Q: What are the two sequences?

A: The target is a ribbon-helix-helix CopG domain-containing protein from an unclassified Frankia, possibly just one domain of it: MPDYTRLTVNINSETAAALKEIAERRGISYTEAVRRAVAILKLVEDETQKGHTIQINEGKRVRDIVLVA

The starting binder is a nanobody: EVQLQASGGGFVQPGGSLRLSCAASGYTGSIIVMGWFRQAPGKEREFVSAINLRGGGRTYYADSVKGRFTISRDNSKNTVYLQMNSLRAEDTATYYCAPFELEGDFLFVDTDDYWGQGTQVTVSS

Predicted starting complex, target first:
């Protein structure tokens, strides 16, 4: 039986617009969009803590990504 | 075509200081962000610090260097500096300067491209 927690937060308009765009594009709820965002954020945090890098592979070009804000 | 030259590395005892320079020459007009990454033998490359060359000069730091390193710019010389204080053995690496792309909350750097030989920093007793 899944447990749910209600979370109420204030987010800026840029973040709210991004959530709306992603939810509409993928046909998912805001709750699901937040769940996916946290899953990705946790993956990035856990891997960079181990000293790993995150990269975008464009085939002939690979770029390292740094989350700076 | 732009060329970046990193210099100022050397040997220093733990707790010491060094100042690195990154001088840009050639076609520099499109560079918005300049900064540093480092690589020690057997380790992945690691972001160190970056500075926006426009506006008020927003700075960025990796958590491992925050409070100890300070990045600055001298636009009249097309040069970026990295002041490294309170150096530790784990700061030992080759330091490379490179242009970075800024998109939202992310910096991007092409570490597969050639940005020069870098400058060696060795922190040892």
């Amino acid at each position: 039986m899944p447990d749910y927690t209600r979370l109420t937060v204030n987010i800026n308009s840029e973040t709210a617009a991004a959530l709306k765009e992603i939810a509409e594009r993928r046909g998912i709820s805001y709750t699901e969009a937040v769940r996916r965002a946290v899953a990705i954020l946790k993956l990035v945090e856990d891997e960079t803590q181990k000293g790993h890098t995150i990269q975008i592979n464009e085939g002939k070009r690979v770029r390292d990504i740094v989350l700076v804000a | 075509e732009v060329q970046l030259q990193a210099s100022g590395g050397g040997f220093v005892q733990p707790g010491g200081s060094l100042r690195l320079s990154c001088a840009a020459s050639g076609y520099t007009g499109s560079i918005i962000v300049m900064g540093w990454f480092r690589q020690a033998p057997g380790k992945e490359r690691e972001f160190v610090s970056a500075i926006n060359l426009r506006g008020g000069g927003r700075t960025y730091y990796a958590d491992s260097v925050k409070g100890r390193f300070t990045i600055s710019r001298d636009n009249s010389k097309n040069t970026v500096y990295l002041q490294m204080n309170s150096l530790r053995a784990e700061d030992t690496a080759t330091y490379y300067c490179a242009p970075f792309e800024l998109e939202g909350d992310f910096l991007f750097v092409d570490t597969d491209d050639y940005w020069g030989q870098g400058t060696q920093v060795t922190v040892s007793s």

Q: Where do they meet?

A: Mainly along the target's C-terminal strand and its flanking loops, from Arg61 to Ala69. The binder's CDR3 runs alongside, with Asp105, Leu107 and Val109 forming backbone hydrogen bonds to target Val68, Val66 and Asp64. Numbering is sequential along each chain, not by an antibody scheme.

All structures and outcomes here are computed predictions, and none comes from an experiment. Each mutant is built on and compared with the template, the best design so far.

Q: Is tryptophan in place of the binder's Asp105 bad news for binding?

A: No, good news: predicted binding rises. Aspartate touches target Ala69 and bonds through its backbone to Val68. Tryptophan instead reaches a target helix, packing against Glu14, Thr15 and Ala18 and hydrogen-bonding to Glu14. Binder Glu103 also gains a salt bridge to target Arg63. The new surface probably outweighs packing lost by binder Arg45 and Phe108. This mutant becomes the template.

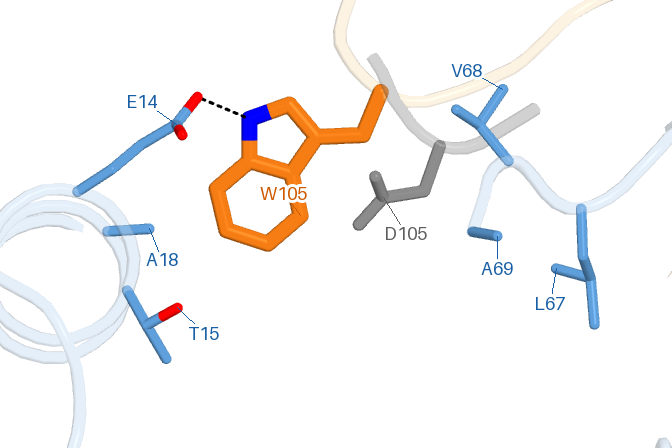
Tryptophan in place of Asp105 near target Glu14, Thr15, Ala18 and Val68, with the old side chain gray, the new one orange and target residues blue. Only one of the repeated predictions is pictured each time, with dashes for its possible hydrogen bonds; the text goes by what most predictions agree on, which may be fewer bonds.

Q: Do isoleucine in place of Phe108 and alanine in place of Val109 leave binding unchanged?

A: No, predicted binding goes down. In the template, Phe108 rests against target Arg63 and Ile65, and Val109 pairs with the backbone of Asp64. The mutant cannot be placed reliably. Smaller side chains may leave the strand poorly supported, but the two effects cannot be separated.

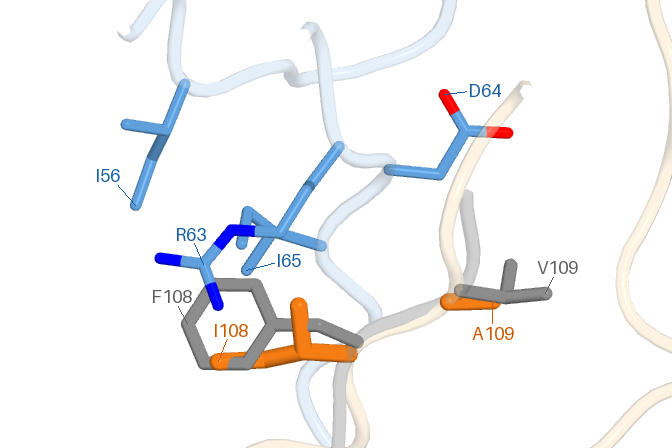
Isoleucine in place of Phe108 and alanine in place of Val109, with target Ile56, Arg63, Asp64 and Ile65.

Q: Rate arginine in place of Phe108 with valine in place of Thr111: helps, hurts, or neutral?

A: Hurts, by prediction, and the binding geometry becomes uncertain. Arginine would bring positive charge beside target Arg63, while valine removes a hydroxyl from a residue touching target Asp64. Either could be responsible.

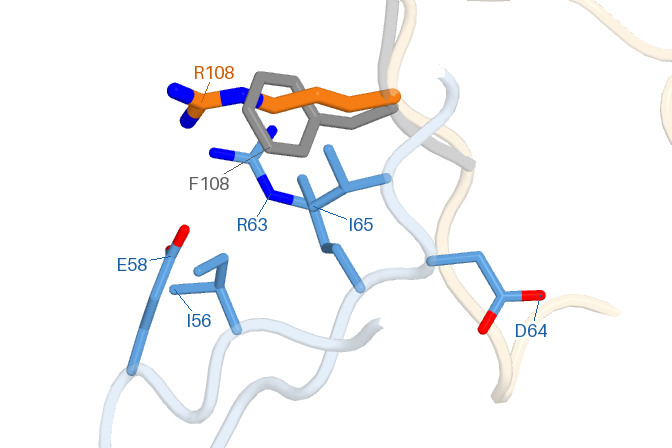
Arginine in place of Phe108, with target Ile56, Glu58, Arg63 and Ile65.

Q: Does phenylalanine in place of Glu103 make this a better binder?

A: No, a worse one in the prediction. Glu103 forms a salt bridge with target Arg63, and the mutant has no dependable model. A hydrophobic ring may suit these charged surroundings poorly; nothing here shows that the bridge itself is essential.

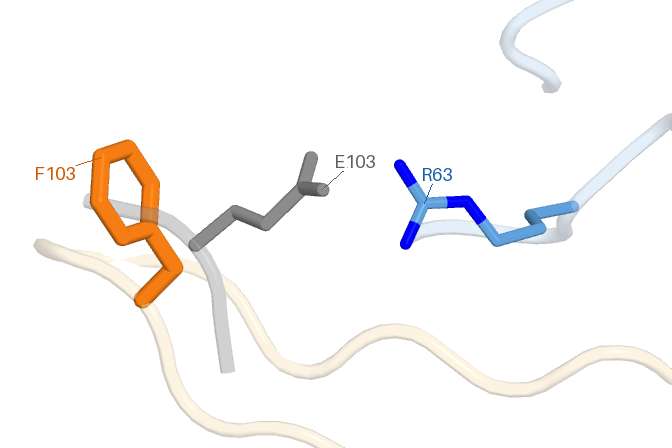
Phenylalanine in place of Glu103, with target Arg63.

Q: Is glycine in place of Asp110 bad news?

A: No, the predicted news is neutral. The salt bridge to target Arg61 goes, and glycine only grazes Arg61, Val62 and Arg63. Binder Asp113 takes up the pairing with Arg61, which plausibly compensates. The template stays as it is.

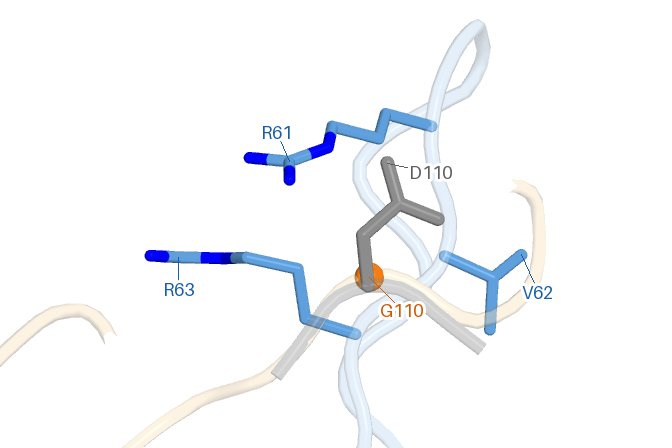
Glycine in place of Asp110, with target Arg61, Val62 and Arg63.

Q: Does lysine in place of Glu101 leave binding unchanged?

A: No, it is expected to weaken binding. Glu101 forms salt bridges with target Arg61 and Arg63. Reversing its charge likely turns attraction into repulsion, though the mutant's placement is too uncertain to show this.

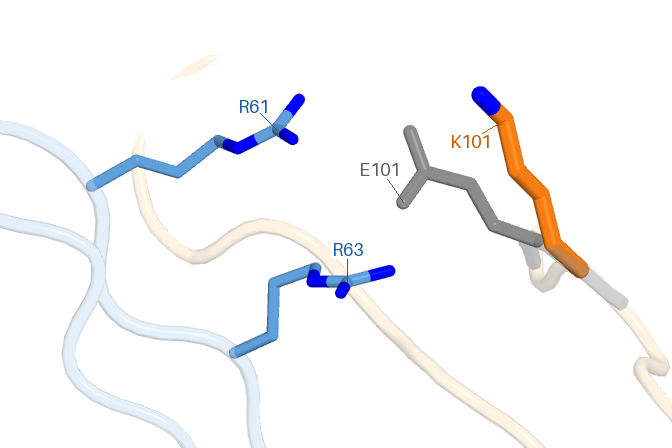
Lysine in place of Glu101, with target Arg61 and Arg63.

Q: How does tryptophan in place of Phe106 rate?

A: It helps predicted binding. Phenylalanine covers target Ile65 and Leu67, and tryptophan adds Val66, so the broader ring seems to fit this hydrophobic stretch better. Binder Trp105 gains a backbone hydrogen bond with target Val68, and binder Thr111 hydrogen-bonds to target Asp64. The gain comes even though Glu103 loses its salt bridge. The template now carries Trp105 and Trp106.

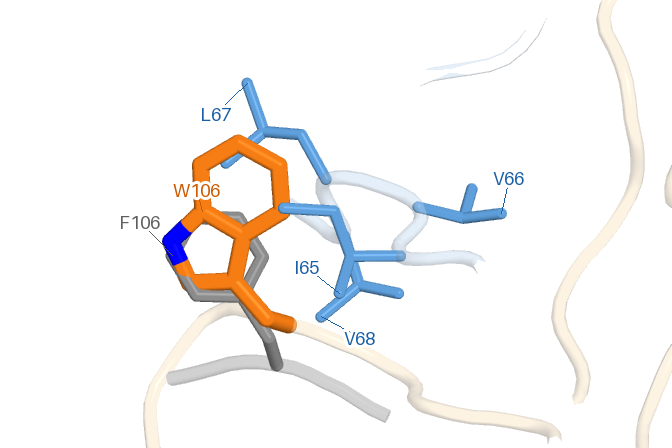
Tryptophan in place of Phe106, with target Ile65, Val66, Leu67 and Val68.

Q: Do tyrosine in place of Glu101 and tyrosine in place of Trp105 make a better binder?

A: No, the prediction is for a worse one. Tyr101 holds no lasting contact where glutamate paired with target Arg61 and Arg63. Tyr105 keeps the backbone bond to target Val68 but loses the helix contacts at Glu14, Thr15 and Ala18. Both losses could matter, and new packing on target Val44 and Ile56 evidently does not repay them.

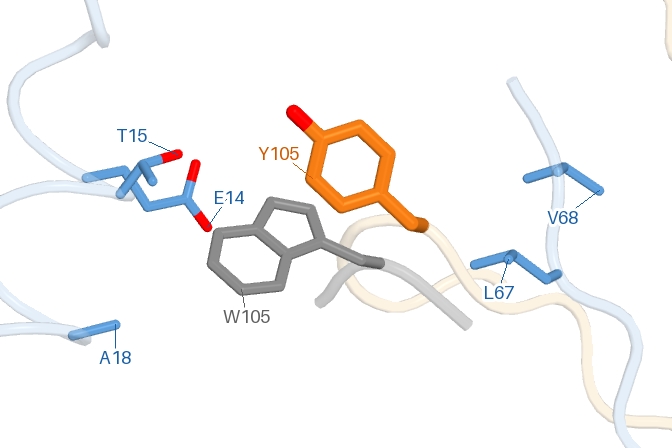
Tyrosine in place of Trp105, with target Glu14, Thr15, Ala18 and Val68.

Q: Is tyrosine in place of the binder's Arg58, together with tyrosine in place of Trp106, bad news?

A: Yes, predicted binding suffers badly. Arg58, in CDR2, hydrogen-bonds to the backbone of target Ala69, and Trp106 covers target Ile65 through Leu67. Both interactions are put at risk, and with no trustworthy model of the mutant, neither replacement can be singled out.

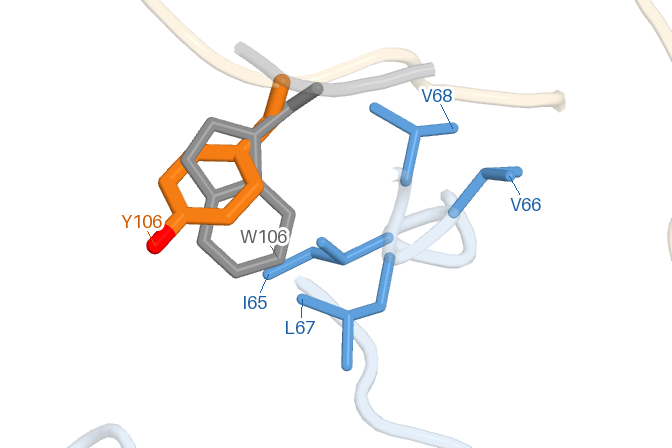
Tyrosine in place of Trp106, with target Ile65, Val66, Leu67 and Val68.

Q: Do arginine in place of Leu107 and tyrosine in place of Asp112 leave binding unchanged?

A: No, computed binding drops sharply, and no clear arrangement emerges. Leu107 pairs with the backbone of target Val66 and lies against Val68, whereas Asp112 only brushes target Val62. A charge among those valines is a plausible problem, but the tyrosine may contribute too.

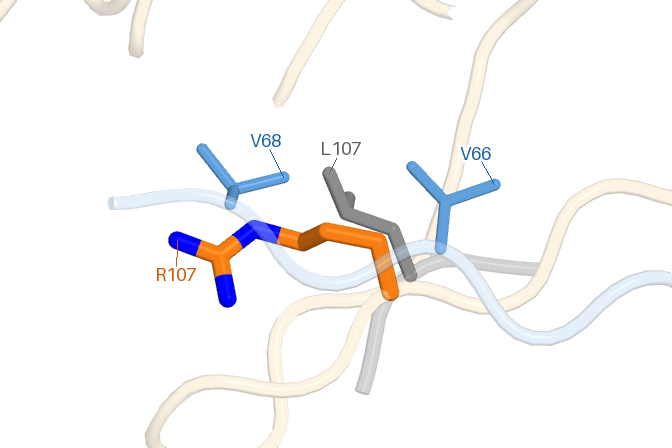
Arginine in place of Leu107, with target Val66 and Val68.

Q: Isoleucine in place of Gly104: helps, hurts, or neutral?

A: Hurts a great deal in the prediction, leaving the complex poorly defined. Gly104 scarcely meets target Val68, so contacts do not explain this. Glycine allows backbone angles that a branched residue resists, and CDR3 may need them here.

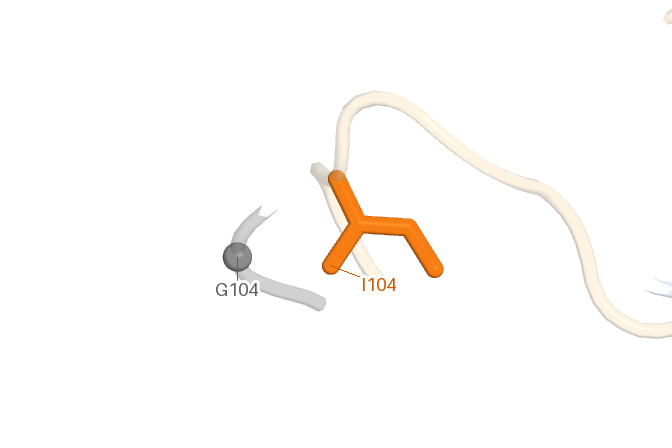
Isoleucine in place of Gly104, laid onto the template's pose, with no target residue near enough to draw.

Q: Does glutamine in place of Phe108 improve the binder?

A: No, it is predicted to be far worse, with no reliable placement. This time position 108 changes alone. A flexible polar side chain probably cannot match the ring's packing against target Ile65 and Arg63, which would also fit both earlier mutants that lost Phe108.

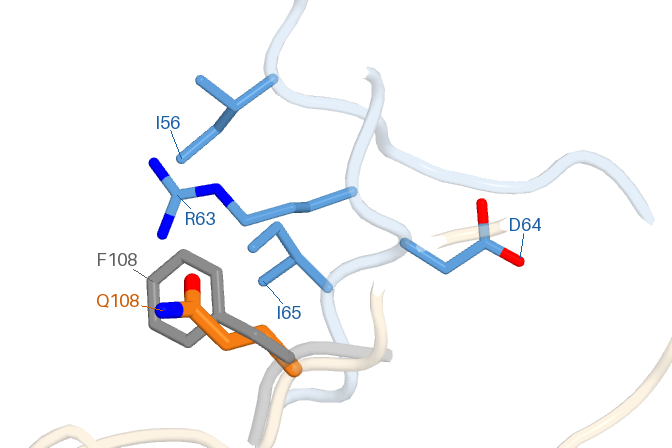
Glutamine in place of Phe108, with target Ile56, Arg63, Asp64 and Ile65.

Q: Is threonine in place of Asp110 bad news?

A: Yes, modelled binding suffers. Like glycine, threonine gives up the salt bridge to target Arg61 and makes only glancing contact, but here no substitute bridge to Arg61 appears. The hydrogen bonds from binder Trp105 to target Val68 and from binder Thr111 to target Asp64 also go. The cost of losing Asp110 seems to depend on how the loop readjusts.

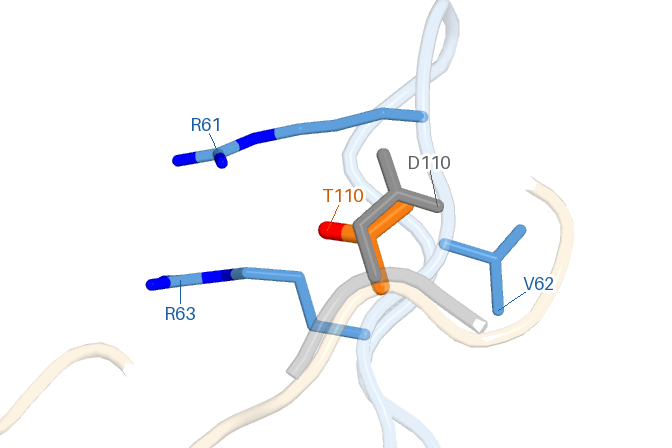
Threonine in place of Asp110, with target Arg61, Val62 and Arg63.

Q: Does leucine in place of Thr111 leave binding unchanged?

A: No, predicted binding falls. Leucine still touches target Asp64, and adds packing on Gln55 and a backbone bond with Val62, but it cannot make threonine's hydrogen bond to Asp64. A small polar residue may suit that acidic neighbor better, even with fewer contacts.

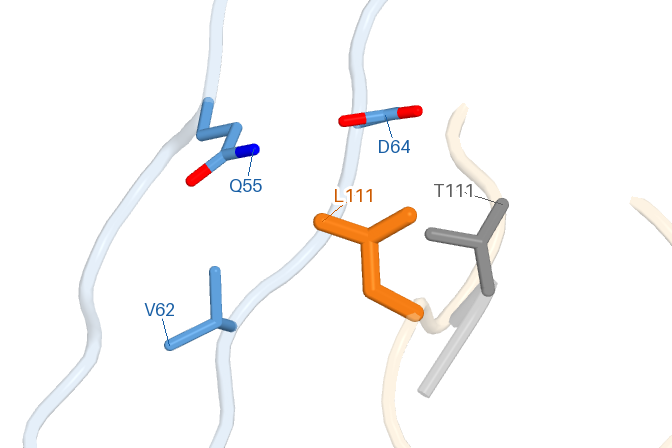
Leucine in place of Thr111, with target Gln55, Val62 and Asp64.

Q: How would you rate leucine in place of Trp106?

A: It hurts expected binding. Leucine keeps target Ile65 and picks up Val68, but lets go of Val66 and Leu67. Binder Tyr60, Trp105 and Leu107 all lose contacts with target Val68, suggesting a shifted fit. Being hydrophobic seems insufficient here without a broad ring.

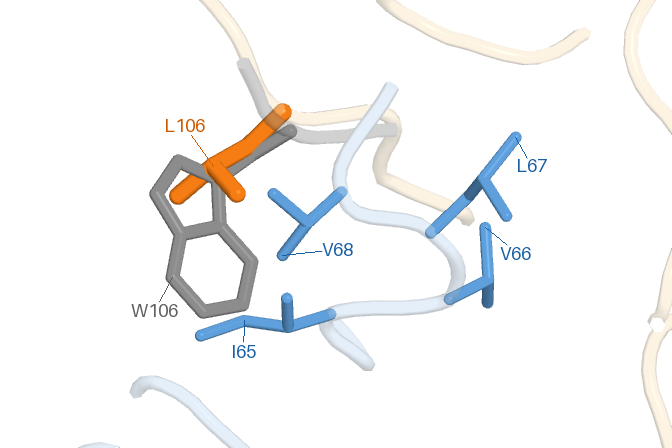
Leucine in place of Trp106, with target Ile65, Val66, Leu67 and Val68.

Q: Does methionine in place of Leu107 make a better binder?

A: No, a worse one by prediction. Methionine keeps both the backbone bond with target Val66 and the packing on Val68, so its own contacts give no explanation. Nearby, binder Trp105 and Thr111 lose their hydrogen bonds to target Val68 and Asp64, though other contacts form. Leucine's branched shape may steady the strand better.

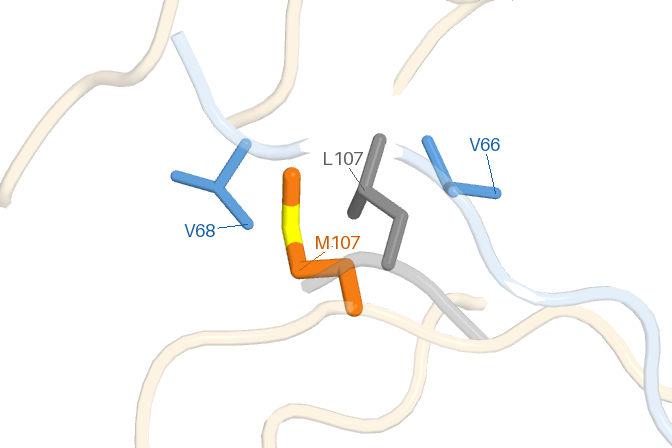
Methionine in place of Leu107, with target Val66 and Val68.

Q: Is asparagine in place of Asp112 bad news?

A: Yes, binding is predicted to suffer. A faint contact with target Val62 becomes a faint one with target Lys60, while binder Thr111 trades its hydrogen bond to target Asp64 for bonds to the backbone of Val62. The cause is unclear, though negative charge may be useful near this basic stretch.

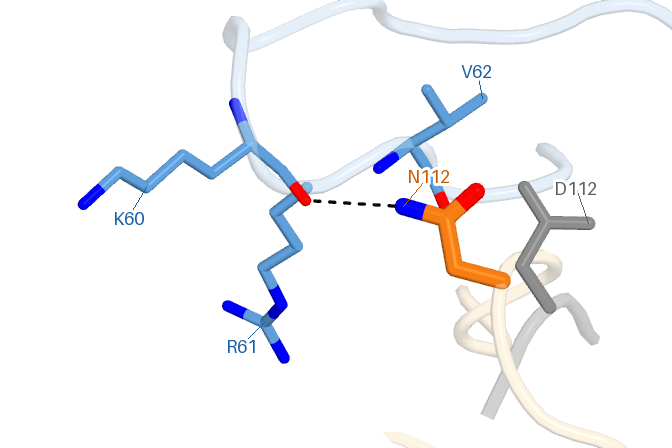
Asparagine in place of Asp112, with target Lys60, Arg61 and Val62.

Q: Do arginine in place of Glu103 and tyrosine in place of Val109 leave binding unchanged?

A: No, predicted binding goes up. Glu103 has no stable partner in this template, whereas arginine forms a salt bridge with target Glu58, despite lying near the like charge of Arg63. Tyr109 keeps valine's backbone bond with target Asp64 and adds packing and another hydrogen bond to it. Binder Phe108 regains target Ile56, while binder Glu101 loses its bridge to Arg61 and binder Thr111 its hydrogen bond to Asp64. Neither replacement is tested alone, so the credit goes to the pair, and both are kept.

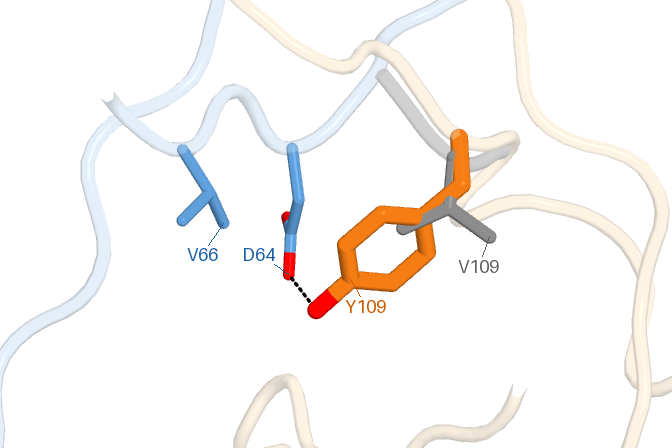
Tyrosine in place of Val109, with target Asp64 and Val66.

Q: Which design is best overall?

A: That last mutant, which differs from the start at Arg103, Trp105, Trp106 and Tyr109. Its predicted binding is far better than the starting design's, although the modelled interface carries only moderate confidence. Its sequence is: EVQLQASGGGFVQPGGSLRLSCAASGYTGSIIVMGWFRQAPGKEREFVSAINLRGGGRTYYADSVKGRFTISRDNSKNTVYLQMNSLRAEDTATYYCAPFELRGWWLFYDTDDYWGQGTQVTVSS

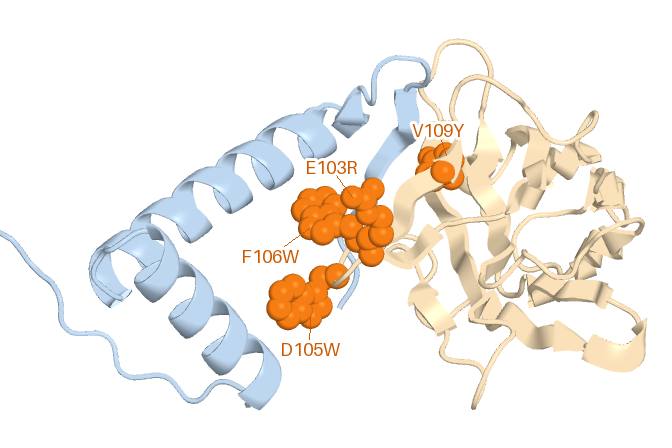
The whole final complex, with the target pale blue, the binder pale orange and the side chains that differ from the start as orange spheres.

Q: What does this target want from a binder?

A: The predictions favor a CDR3 that pairs its backbone with target Asp64, Val66 and Val68, through binder positions 109, 107 and 105, and covers that region with large side chains. Tryptophan at 105 reaches the helix, tryptophan at 106 spans Ile65 through Leu67, leucine at 107 meets Val68, and phenylalanine at 108 lies against Ile56, Arg63 and Ile65. Binder Phe47, Arg58 and Tyr60 support this core.

Around it, they favor polar and charged partners: an acid at 101 for target Arg63, threonine at 111 beside target Asp64, and the combination of Arg103 toward target Glu58 with Tyr109 on Asp64. Aspartate remains preferred at 112 and is a sound choice at 110, where glycine is also tolerated.

They argue against a bulky branched residue at Gly104, a smaller side chain at 106, loss of the ring at 108, positive charge at 101, and hydrophobic replacements like phenylalanine at 103 or leucine at 111. Even conservative replacements at 107 and 112 lower predicted binding, so preserving a residue's visible contacts is not always enough.